# Fitting a minibinder to an ArsR-type helix-turn-helix domain

A small helical domain poses an awkward chemical problem: its exposed greasy patches tend to lie among charged and polar groups, so a binder has to cover the former without leaving the latter unpartnered. Our target is a bacterial HTH arsR-type domain-containing protein, and the binder has 77 residues. Every structure and binding outcome here comes from prediction, not experiment.

Target sequence: MQIRSDDRQTRDAEIAALAKALSHPARIRILRMLQAAPGCIGGEIVETIGLAQSTVSEHLRILKAAGVISGEIDGPRICYALTPAALAPLTDLISGLTPSPAGACCLPAAKDIA

Starting binder: GKSVKEFADEHMEVLREFADIHPELIDEALDIVDEAEEREDMEELMRKMAEFLEKYAKEHPKIRKLLEEDKKLIARN

Predicted structure:
Amino acid sequence: MQIRSDDRQTRDAEIAALAKALSHPARIRILRMLQAAPGCIGGEIVETIGLAQSTVSEHLRILKAAGVISGEIDGPRICYALTPAALAPLTDLISGLTPSPAGACCLPAAKDIA
Amino acid sequence: GKSVKEFADEHMEVLREFADIHPELIDEALDIVDEAEEREDMEELMRKMAEFLEKYAKEHPKIRKLLEEDKKLIARN
């Protein structure tokens, strides 16, 4: 029992960290760019997104630290790509957020449902 | 003078040193500079950045120095 509680708290923290990494519009735009064009270099991202270079670099660092993207060094440049498997804990949470049919406590009057 | 992008670059260069200690500081700073970049509004950027830096300046000498530099820039313009 306590082992399950500790595992859930660790998993909840991992899910929260993933959600936090996604909680900025600029980072969503970067993820869409990488979905459409895998392997974008940092300069291409800066040119497309229209933000300051150091600002884009910090967004990329945040996404990379959370494991949502990867960066490979190619000479003086870094090529970025999505790491979709890293989002699985968050995706599983979102997909599973379906109300339990057996235990609902705040439903409209049951007679109306019949 | 100084462009919104140049201002943002200078501030993020200083503030990123605090990213490990204060991850929320970086997100707050990014919110401010990204919004100012979209609106191209240097006066609003300087005002919001000063208000933001004051929250952290008491405990962080590098942030206090940055705030003092920004106040001088505001007073000059």
């Amino acid at each position: 029992m306590q082992i399950r509680s500790d595992d859930r708290q660790t998993r909840d923290a991992e899910i929260a960290a993933l959600a936090k990494a996604l909680s900025h519009p600029a980072r969503i735009r970067i993820l869409r760019m990488l979905q459409a064009a895998p392997g974008c270099i940092g300069g291409e991202i800066v040119e497309t997104i229209g933000l300051a270079q150091s600002t884009v670099s910090e967004h990329l660092r945040i996404l990379k630290a959370a494991g949502v993207i990867s960066g490979e060094i190619d000479g003086p440049r870094i090529c970025y790509a999505l790491t979709p498997a890293a989002l699985a804990p968050l995706t599983d949470l979102i997909s599973g957020l379906t109300p339990s049919p057996a235990g609902a406590c705040c439903l409209p009057a049951a007679k109306d449902i019949a | 003078g100084k462009s919104v992008k140049e201002f943002a670059d200078e501030h993020m260069e200083v503030l990123r040193e605090f990213a490990d200690i204060h991850p929320e500081l970086i997100d707050e700073a990014l919110d401010i500079v990204d919004e100012a970049e979209e609106r191209e509004d240097m006066e609003e950027l300087m005002r919001k950045m000063a208000e933001f830096l004051e929250k952290y300046a008491k405990e962080h000498p590098k942030i206090r120095k940055l705030l003092e530099e920004d106040k001088k820039l505001i007073a000059r313009n």

At the outset, the binder cannot be placed reliably on the target.

## Round 1: E43K

Predicted affinity after E43K is about the same, and the starting design stays. This replacement reverses a charge on the binder's helix 3, but the new lysine finds no lasting partner on the target.

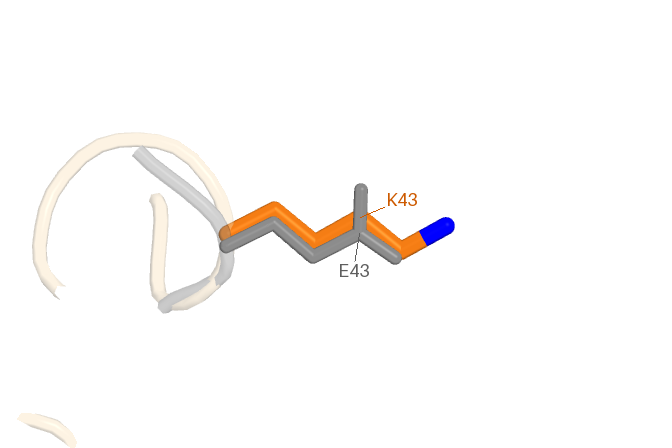
E43K, with no target residue near enough to draw; close-ups show the old side chain in gray, the new in orange and target residues in blue. The close-ups each come from a single predicted structure, whose polar contacts are dashed; a bond that most other predictions lack is treated as absent in the text.

## Round 2: V33A

When V33A is modeled, the complex is destabilized, so Val33 stays. Alanine removes hydrophobic bulk from helix 2, but neither version docks convincingly, leaving no contacts to explain the loss.

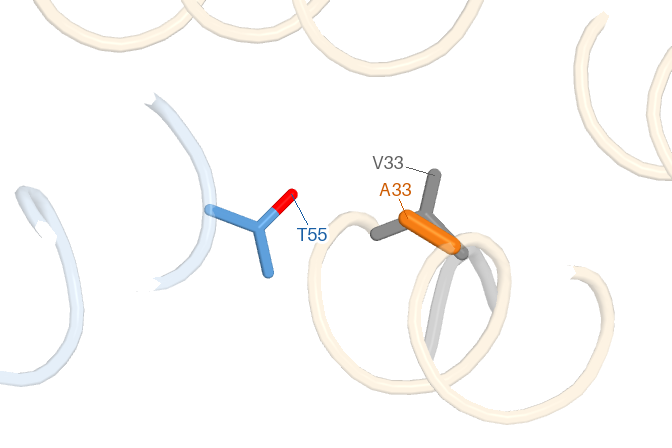
V33A beside the target's Thr55.

## Round 3: D34G

With D34G, the binder is predicted to underperform the starting design and is set aside. The binding mode remains undefined. Glycine's flexibility may weaken helix 2.

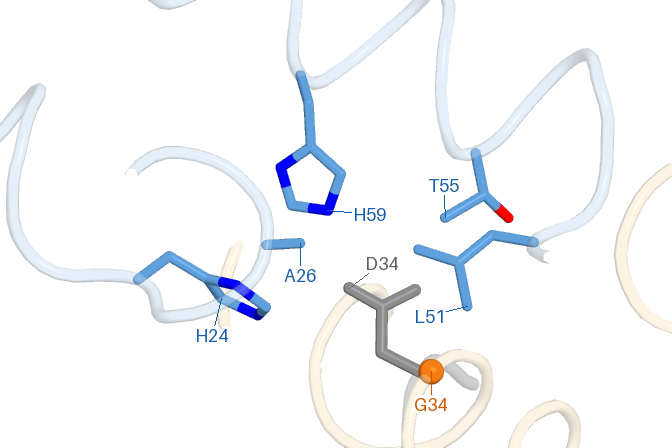
D34G with the target's His24, Ala26, Leu51, Thr55 and His59.

## Round 4: E24D and D34Y

With E24D and D34Y, predicted binding goes up sharply, making this the best design so far. Helix 2 now has a defined seat. Its Asp24 forms a salt bridge with the target's Lys20, while Tyr34 lies against the target's His24, Pro25, Ala26 and Leu51. A broad aromatic ring suits that largely nonpolar patch, though the replacements arrive together and neither can claim the gain alone.

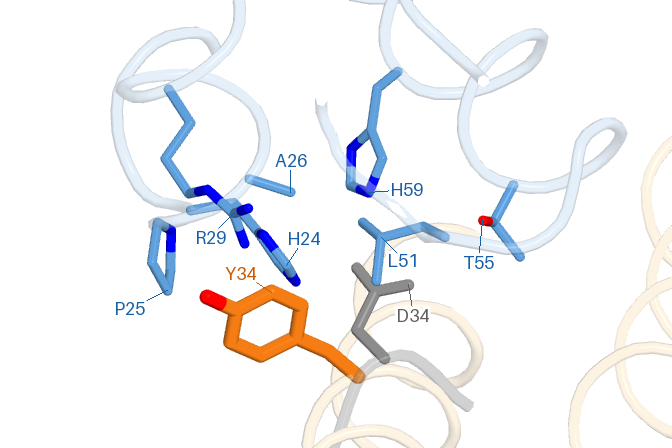
D34Y among the target's His24, Pro25, Ala26, Arg29, Leu51, Thr55 and His59.

## Round 5: D9L

Under D9L, predicted binding deteriorates badly, and Asp9 stays. From helix 1, this aspartate rests against the target's Ser54 and hydrogen-bonds to both its side chain and its backbone. Leucine can do no such bonding, which probably explains why the docking becomes uncertain.

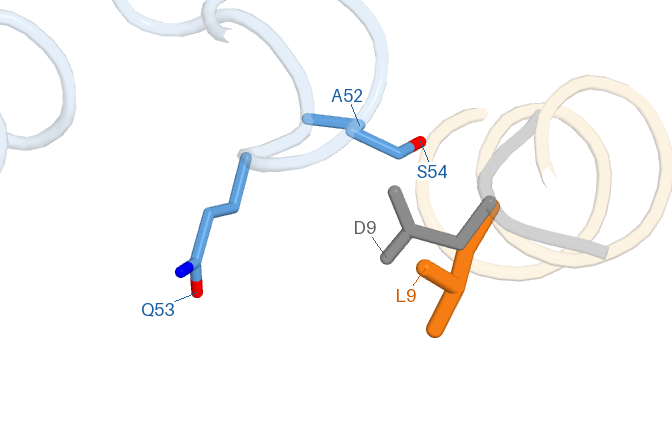
D9L near the target's Ala52, Gln53 and Ser54.

## Round 6: D24G and L30A

Predicted affinity after D24G and L30A is greatly reduced, and both are dropped. The binder's Asp24 had paired with the target's Lys20, and Leu30 had nestled against the target's Thr55, Glu58 and His59. With a charge and a hydrophobic anchor removed together, the binder loses its defined position, and we cannot divide the blame.

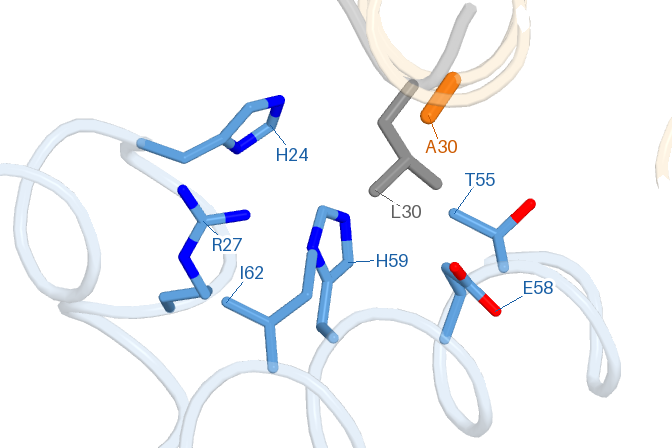
L30A facing the target's His24, Arg27, Thr55, Glu58, His59 and Ile62.

## Round 7: E37K

Modeling E37K gives a less stable complex, so Glu37 stays on helix 2. Lysine still leans on the target's Leu51 but loses the hydrogen bond to the backbone of Ala52. That loop probably wants an acceptor, which lysine's amino group cannot be. The binder's Met12 also parts from the target's Glu58.

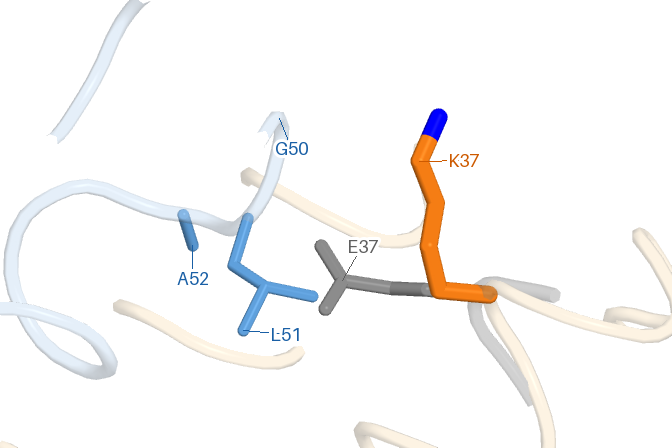
E37K beside the target's Gly50, Leu51 and Ala52.

## Round 8: A8V and Y34D

With A8V and Y34D, the binder is predicted to fall far short of the best design so far, and neither is kept. On helix 1, Ala8 had grazed the target's Ala52, Ser54 and Thr55; valine presses on Ala52 alone, which the binder's Glu37 now also contacts. Asp34 still touches the target's His24 and Leu51 and adds a hydrogen bond to His59, but gives up Pro25 and Ala26. Losing the ring's coverage is a plausible cause, although the valine may contribute.

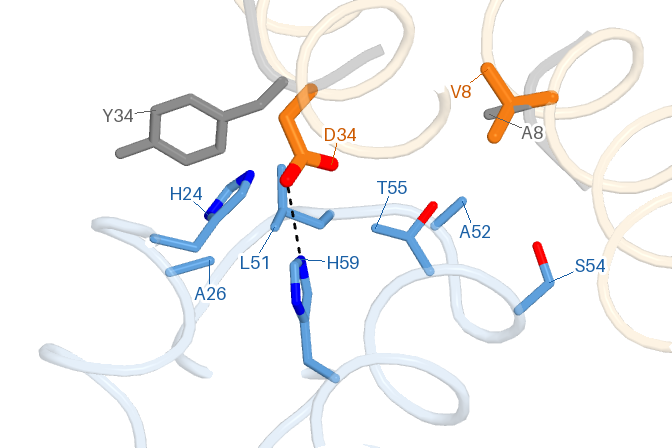
Y34D and A8V with the target's His24, Ala26, Leu51, Ala52, Ser54, Thr55 and His59.

## Round 9: E38I

With E38I, predicted binding goes up, and this becomes the best design so far. The glutamate on helix 2 had no persistent contact, whereas isoleucine brushes the target's Arg29 and Leu51. It may extend the nonpolar surface a turn beyond Tyr34, though such light contact is a thin explanation.

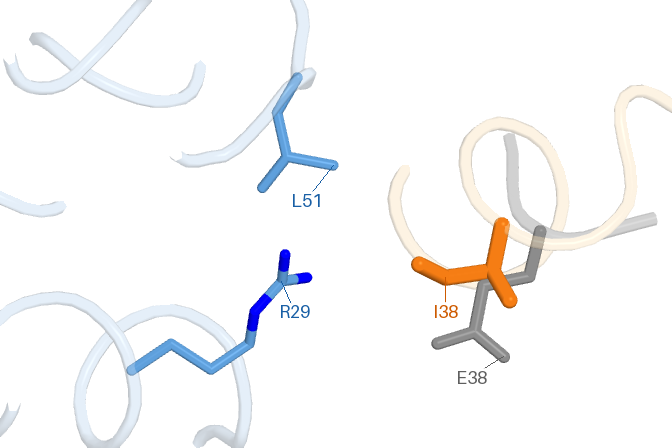
E38I near the target's Arg29 and Leu51.

## Round 10: A8H and I26N

Under A8H and I26N, predicted binding deteriorates steeply, so both are discarded. No reliable arrangement survives. Histidine may crowd the space Ala8 occupies near the target's Ala52, Ser54 and Thr55. Asparagine, meanwhile, removes the hydrophobic side chain that helix 2 rests against the target's Glu58. Either could be responsible.

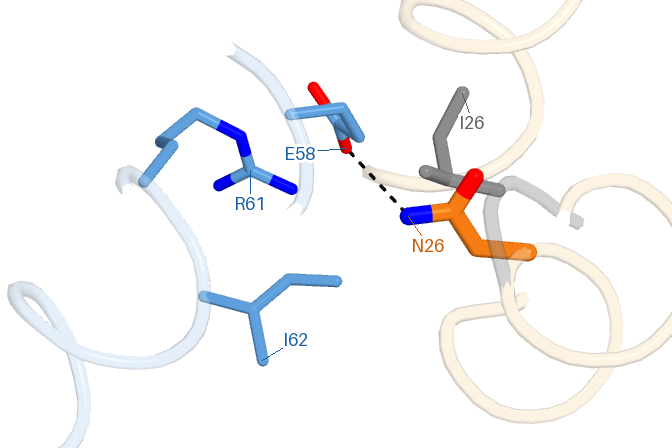
I26N near the target's Glu58, Arg61 and Ile62.

## Round 11: L30K

Predicted affinity after L30K is much reduced, and Leu30 stays. This replacement alone is enough to unsettle the docking. It presumably forces a charge into the space leucine fills against the target's Thr55, Glu58 and His59, a cost the nearby glutamate does not seem to repay.

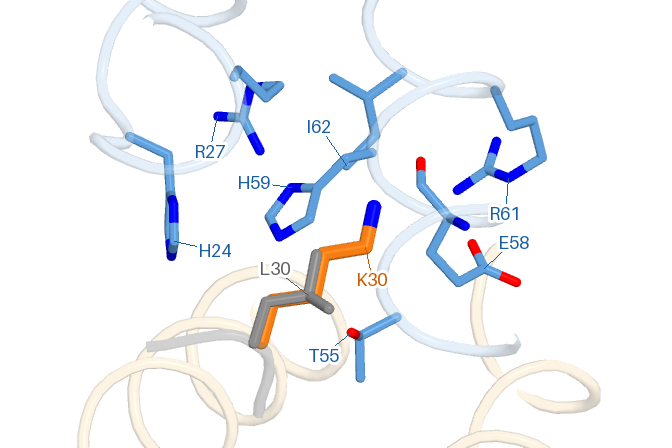
L30K, laid onto the earlier design's pose, with the target's His24, Arg27, Thr55, Glu58, His59, Arg61 and Ile62.

## Round 12: L30T

When L30T is modeled, the complex is severely destabilized, and leucine again stays. Threonine is uncharged, yet the placement is just as undefined. It is shorter, more polar and less comfortable in a helix, so position 30 seems to need leucine's nonpolar bulk as well as its neutrality.

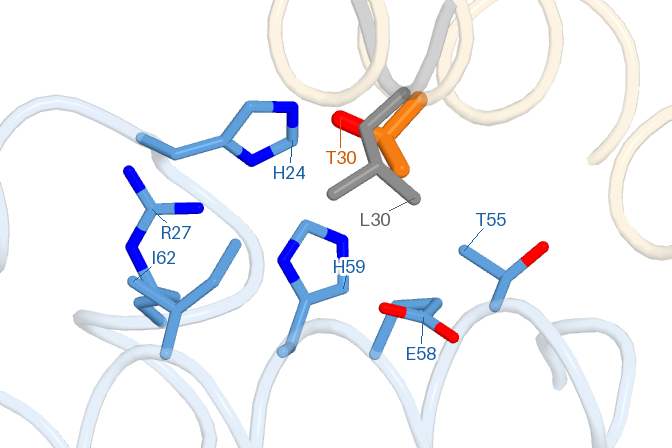
L30T facing the target's His24, Arg27, Thr55, Glu58, His59 and Ile62.

## Round 13: E13K

With E13K, the binder is predicted to outperform the best design so far and takes its place. Neither side chain at this helix 1 position holds a contact with the target. Elsewhere, the binder's Glu37 settles against the target's Thr55, while Met12 leaves the target's Glu58. The effect may be electrostatic or a small repositioning; the contacts do not decide it.

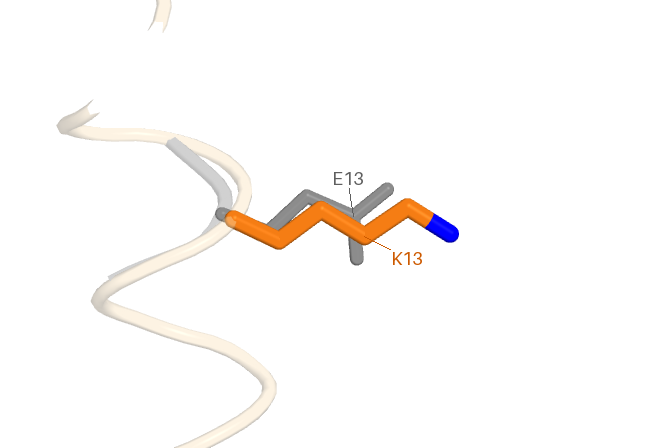
E13K, with no target residue close enough to draw.

## Round 14: K5R and V33I

With K5R and V33I, predicted binding goes down, and neither is kept. On helix 1, Lys5 lies along the target's Leu51 and Ala52; arginine trades Leu51 for Gly50 and hydrogen-bonds to its backbone. Ile33 presses on the target's Thr55, which valine only skimmed, and the binder's Met12 regains the target's Glu58. However, Glu37 loses its hydrogen bond and packing with Thr55, and the binder's Arg16 stops resting on the target's Arg61. The larger side chains may displace more useful interactions than they add.

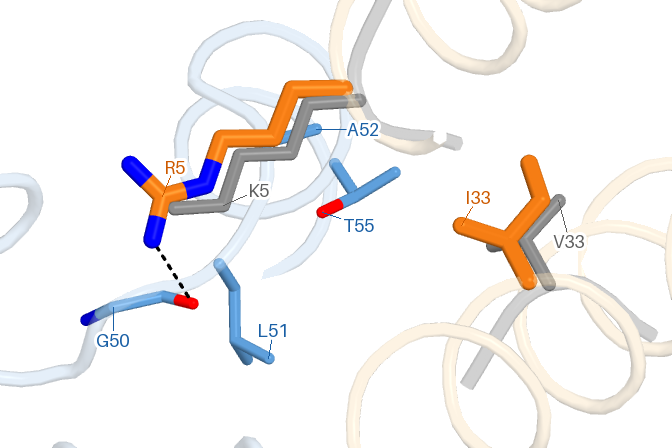
K5R and V33I with the target's Gly50, Leu51, Ala52 and Thr55.

## Round 15: R16L and D27E

Under R16L and D27E, predicted binding deteriorates, so both are dropped. On helix 1, Arg16 forms a salt bridge with the target's Glu58, despite lying against the like-charged Arg61; leucine merely touches Glu58. On helix 2, Glu27 preserves aspartate's salt bridge to the target's Arg27 but loses contact with Ile62. The binder's Asp9 and Met12 also stop nestling against the target's Ser54, and Glu37 loses its hydrogen bond to Thr55. The loosening is widespread and cannot be assigned to either replacement.

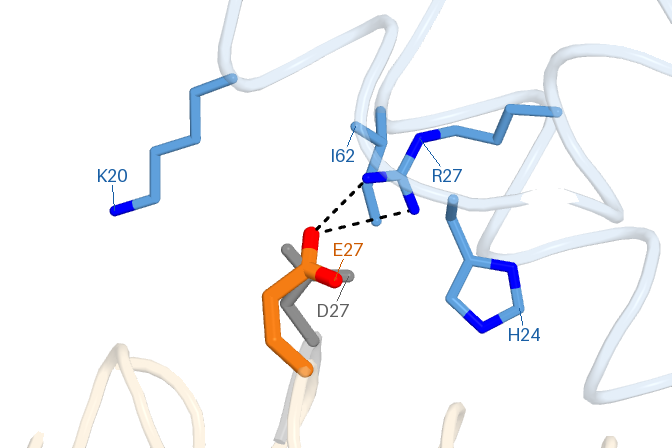
D27E with the target's Lys20, His24, Arg27 and Ile62.

## Round 16: E37T

Predicted affinity after E37T is reduced, and Glu37 stays. Threonine keeps contact with the target's Leu51 but loses the hydrogen bond to Ala52's backbone and all contact with Thr55. Taken with lysine, this suggests the position needs both reach and an acceptor.

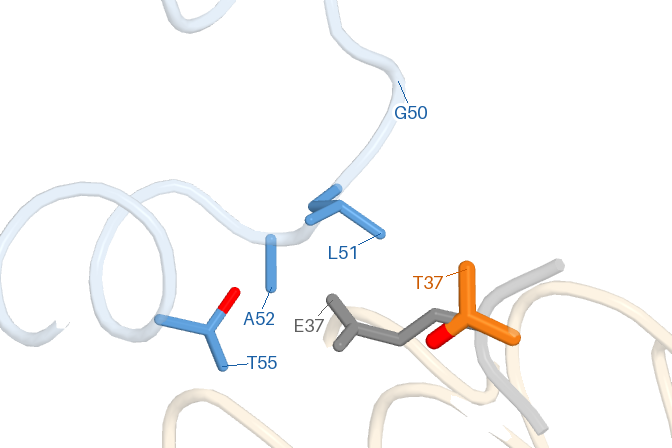
E37T beside the target's Gly50, Leu51, Ala52 and Thr55.

## Round 17: D31Q

When D31Q is modeled, the complex is essentially unaffected, and Asp31 is retained on helix 2. Aspartate hydrogen-bonds to the target's His24, while glutamine rests against that histidine and bonds to the backbone of Ser23. One polar arrangement apparently compensates for the other.

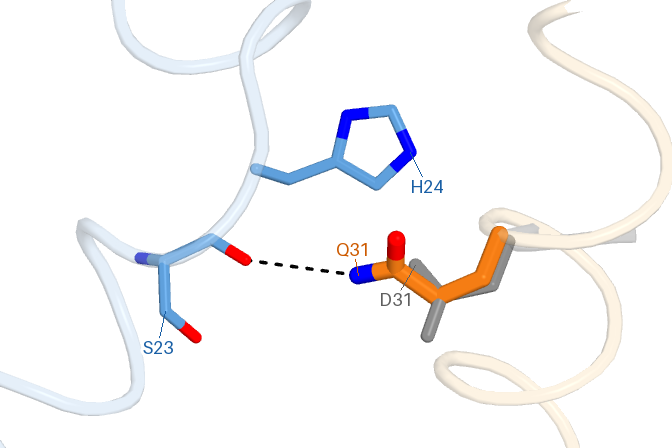
D31Q near the target's Ser23 and His24.

## Round 18: I26Y

With I26Y, the binder is predicted to underperform the best design so far by a wide margin, so Ile26 stays. Tyrosine keeps the contact with the target's Glu58 and adds a hydrogen bond, and the binder's Lys5 gains the target's Gly50. Yet Asp9 and Met12 lose their packing against the target's Ser54, as does Arg16 against Arg61. The bulky ring may be levering helix 1 out of position.

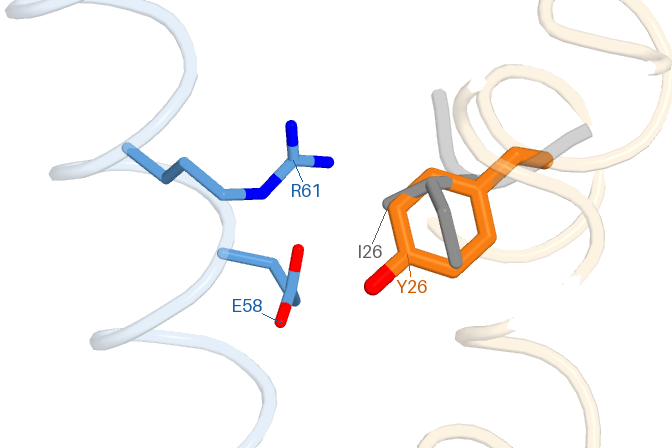
I26Y beside the target's Glu58 and Arg61.

## Round 19: D9S

With D9S, predicted binding goes down, and Asp9 stays. Serine still hydrogen-bonds to the target's Ser54 but loses the backbone bond and the close fit, and the binder's Met12 also leaves Ser54. It costs less than leucine did, consistent with keeping part of aspartate's polar grip.

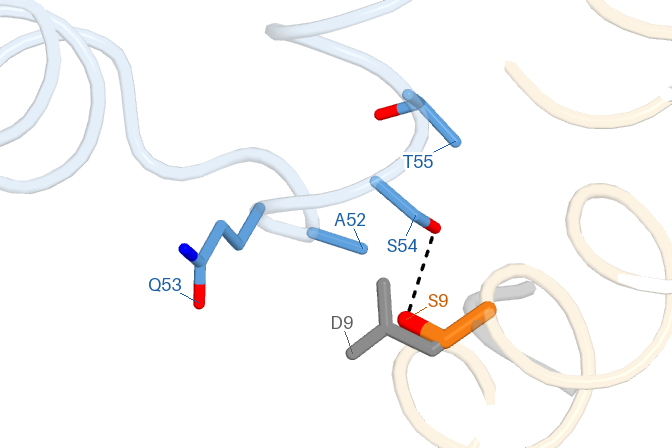
D9S near the target's Ala52, Gln53, Ser54 and Thr55.

## The final design

The best design overall comes from round 13 and carries E13K, E24D, D34Y and E38I. It is predicted to bind far better than the start, with a well-defined interface.

Final binder: GKSVKEFADEHMKVLREFADIHPDLIDEALDIVYEAEIREDMEELMRKMAEFLEKYAKEHPKIRKLLEEDKKLIARN

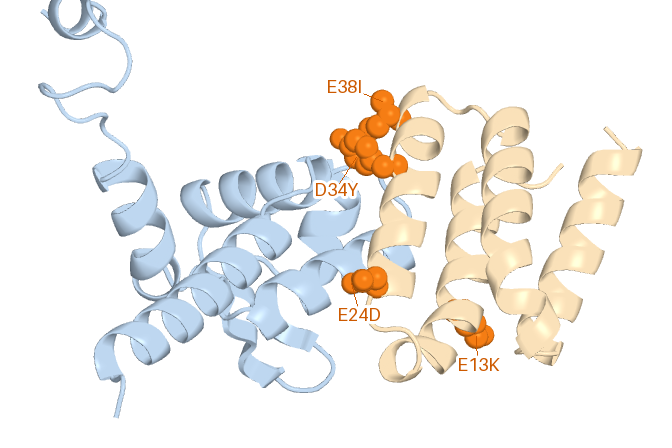
The final complex, with the target pale blue, the binder pale orange and side chains that differ from the start as orange spheres.

## What this target wants

The predictions favor a hydrophobic core on helix 2, with polar anchors around it. Leu30 fills the space by the target's Thr55, Glu58 and His59, and compact Ile26 rests on Glu58. Tyr34 covers the target's His24, Pro25, Ala26 and Leu51 and, in the final model, hydrogen-bonds to Arg29, with nonpolar Ile38 at the margin.

Carboxylates are favored at binder positions 9 and 37: Asp9 grips the target's Ser54, and Glu37 reaches Ala52's backbone and Thr55. The binder's Asp24, Asp27 and Arg16 pair with the target's Lys20, Arg27 and Glu58, respectively, though none was tested alone. On helix 1, Lys5 and Met12 add packing, and lysine is favored at position 13 without direct contact. Position 31 accepts aspartate or glutamine.

The models argue against lysine or threonine at 30, an aromatic ring at 26, and giving up either anchoring carboxylate. They also discourage trading established contacts for a new hydrogen bond, since several designs gain one and still lose predicted affinity.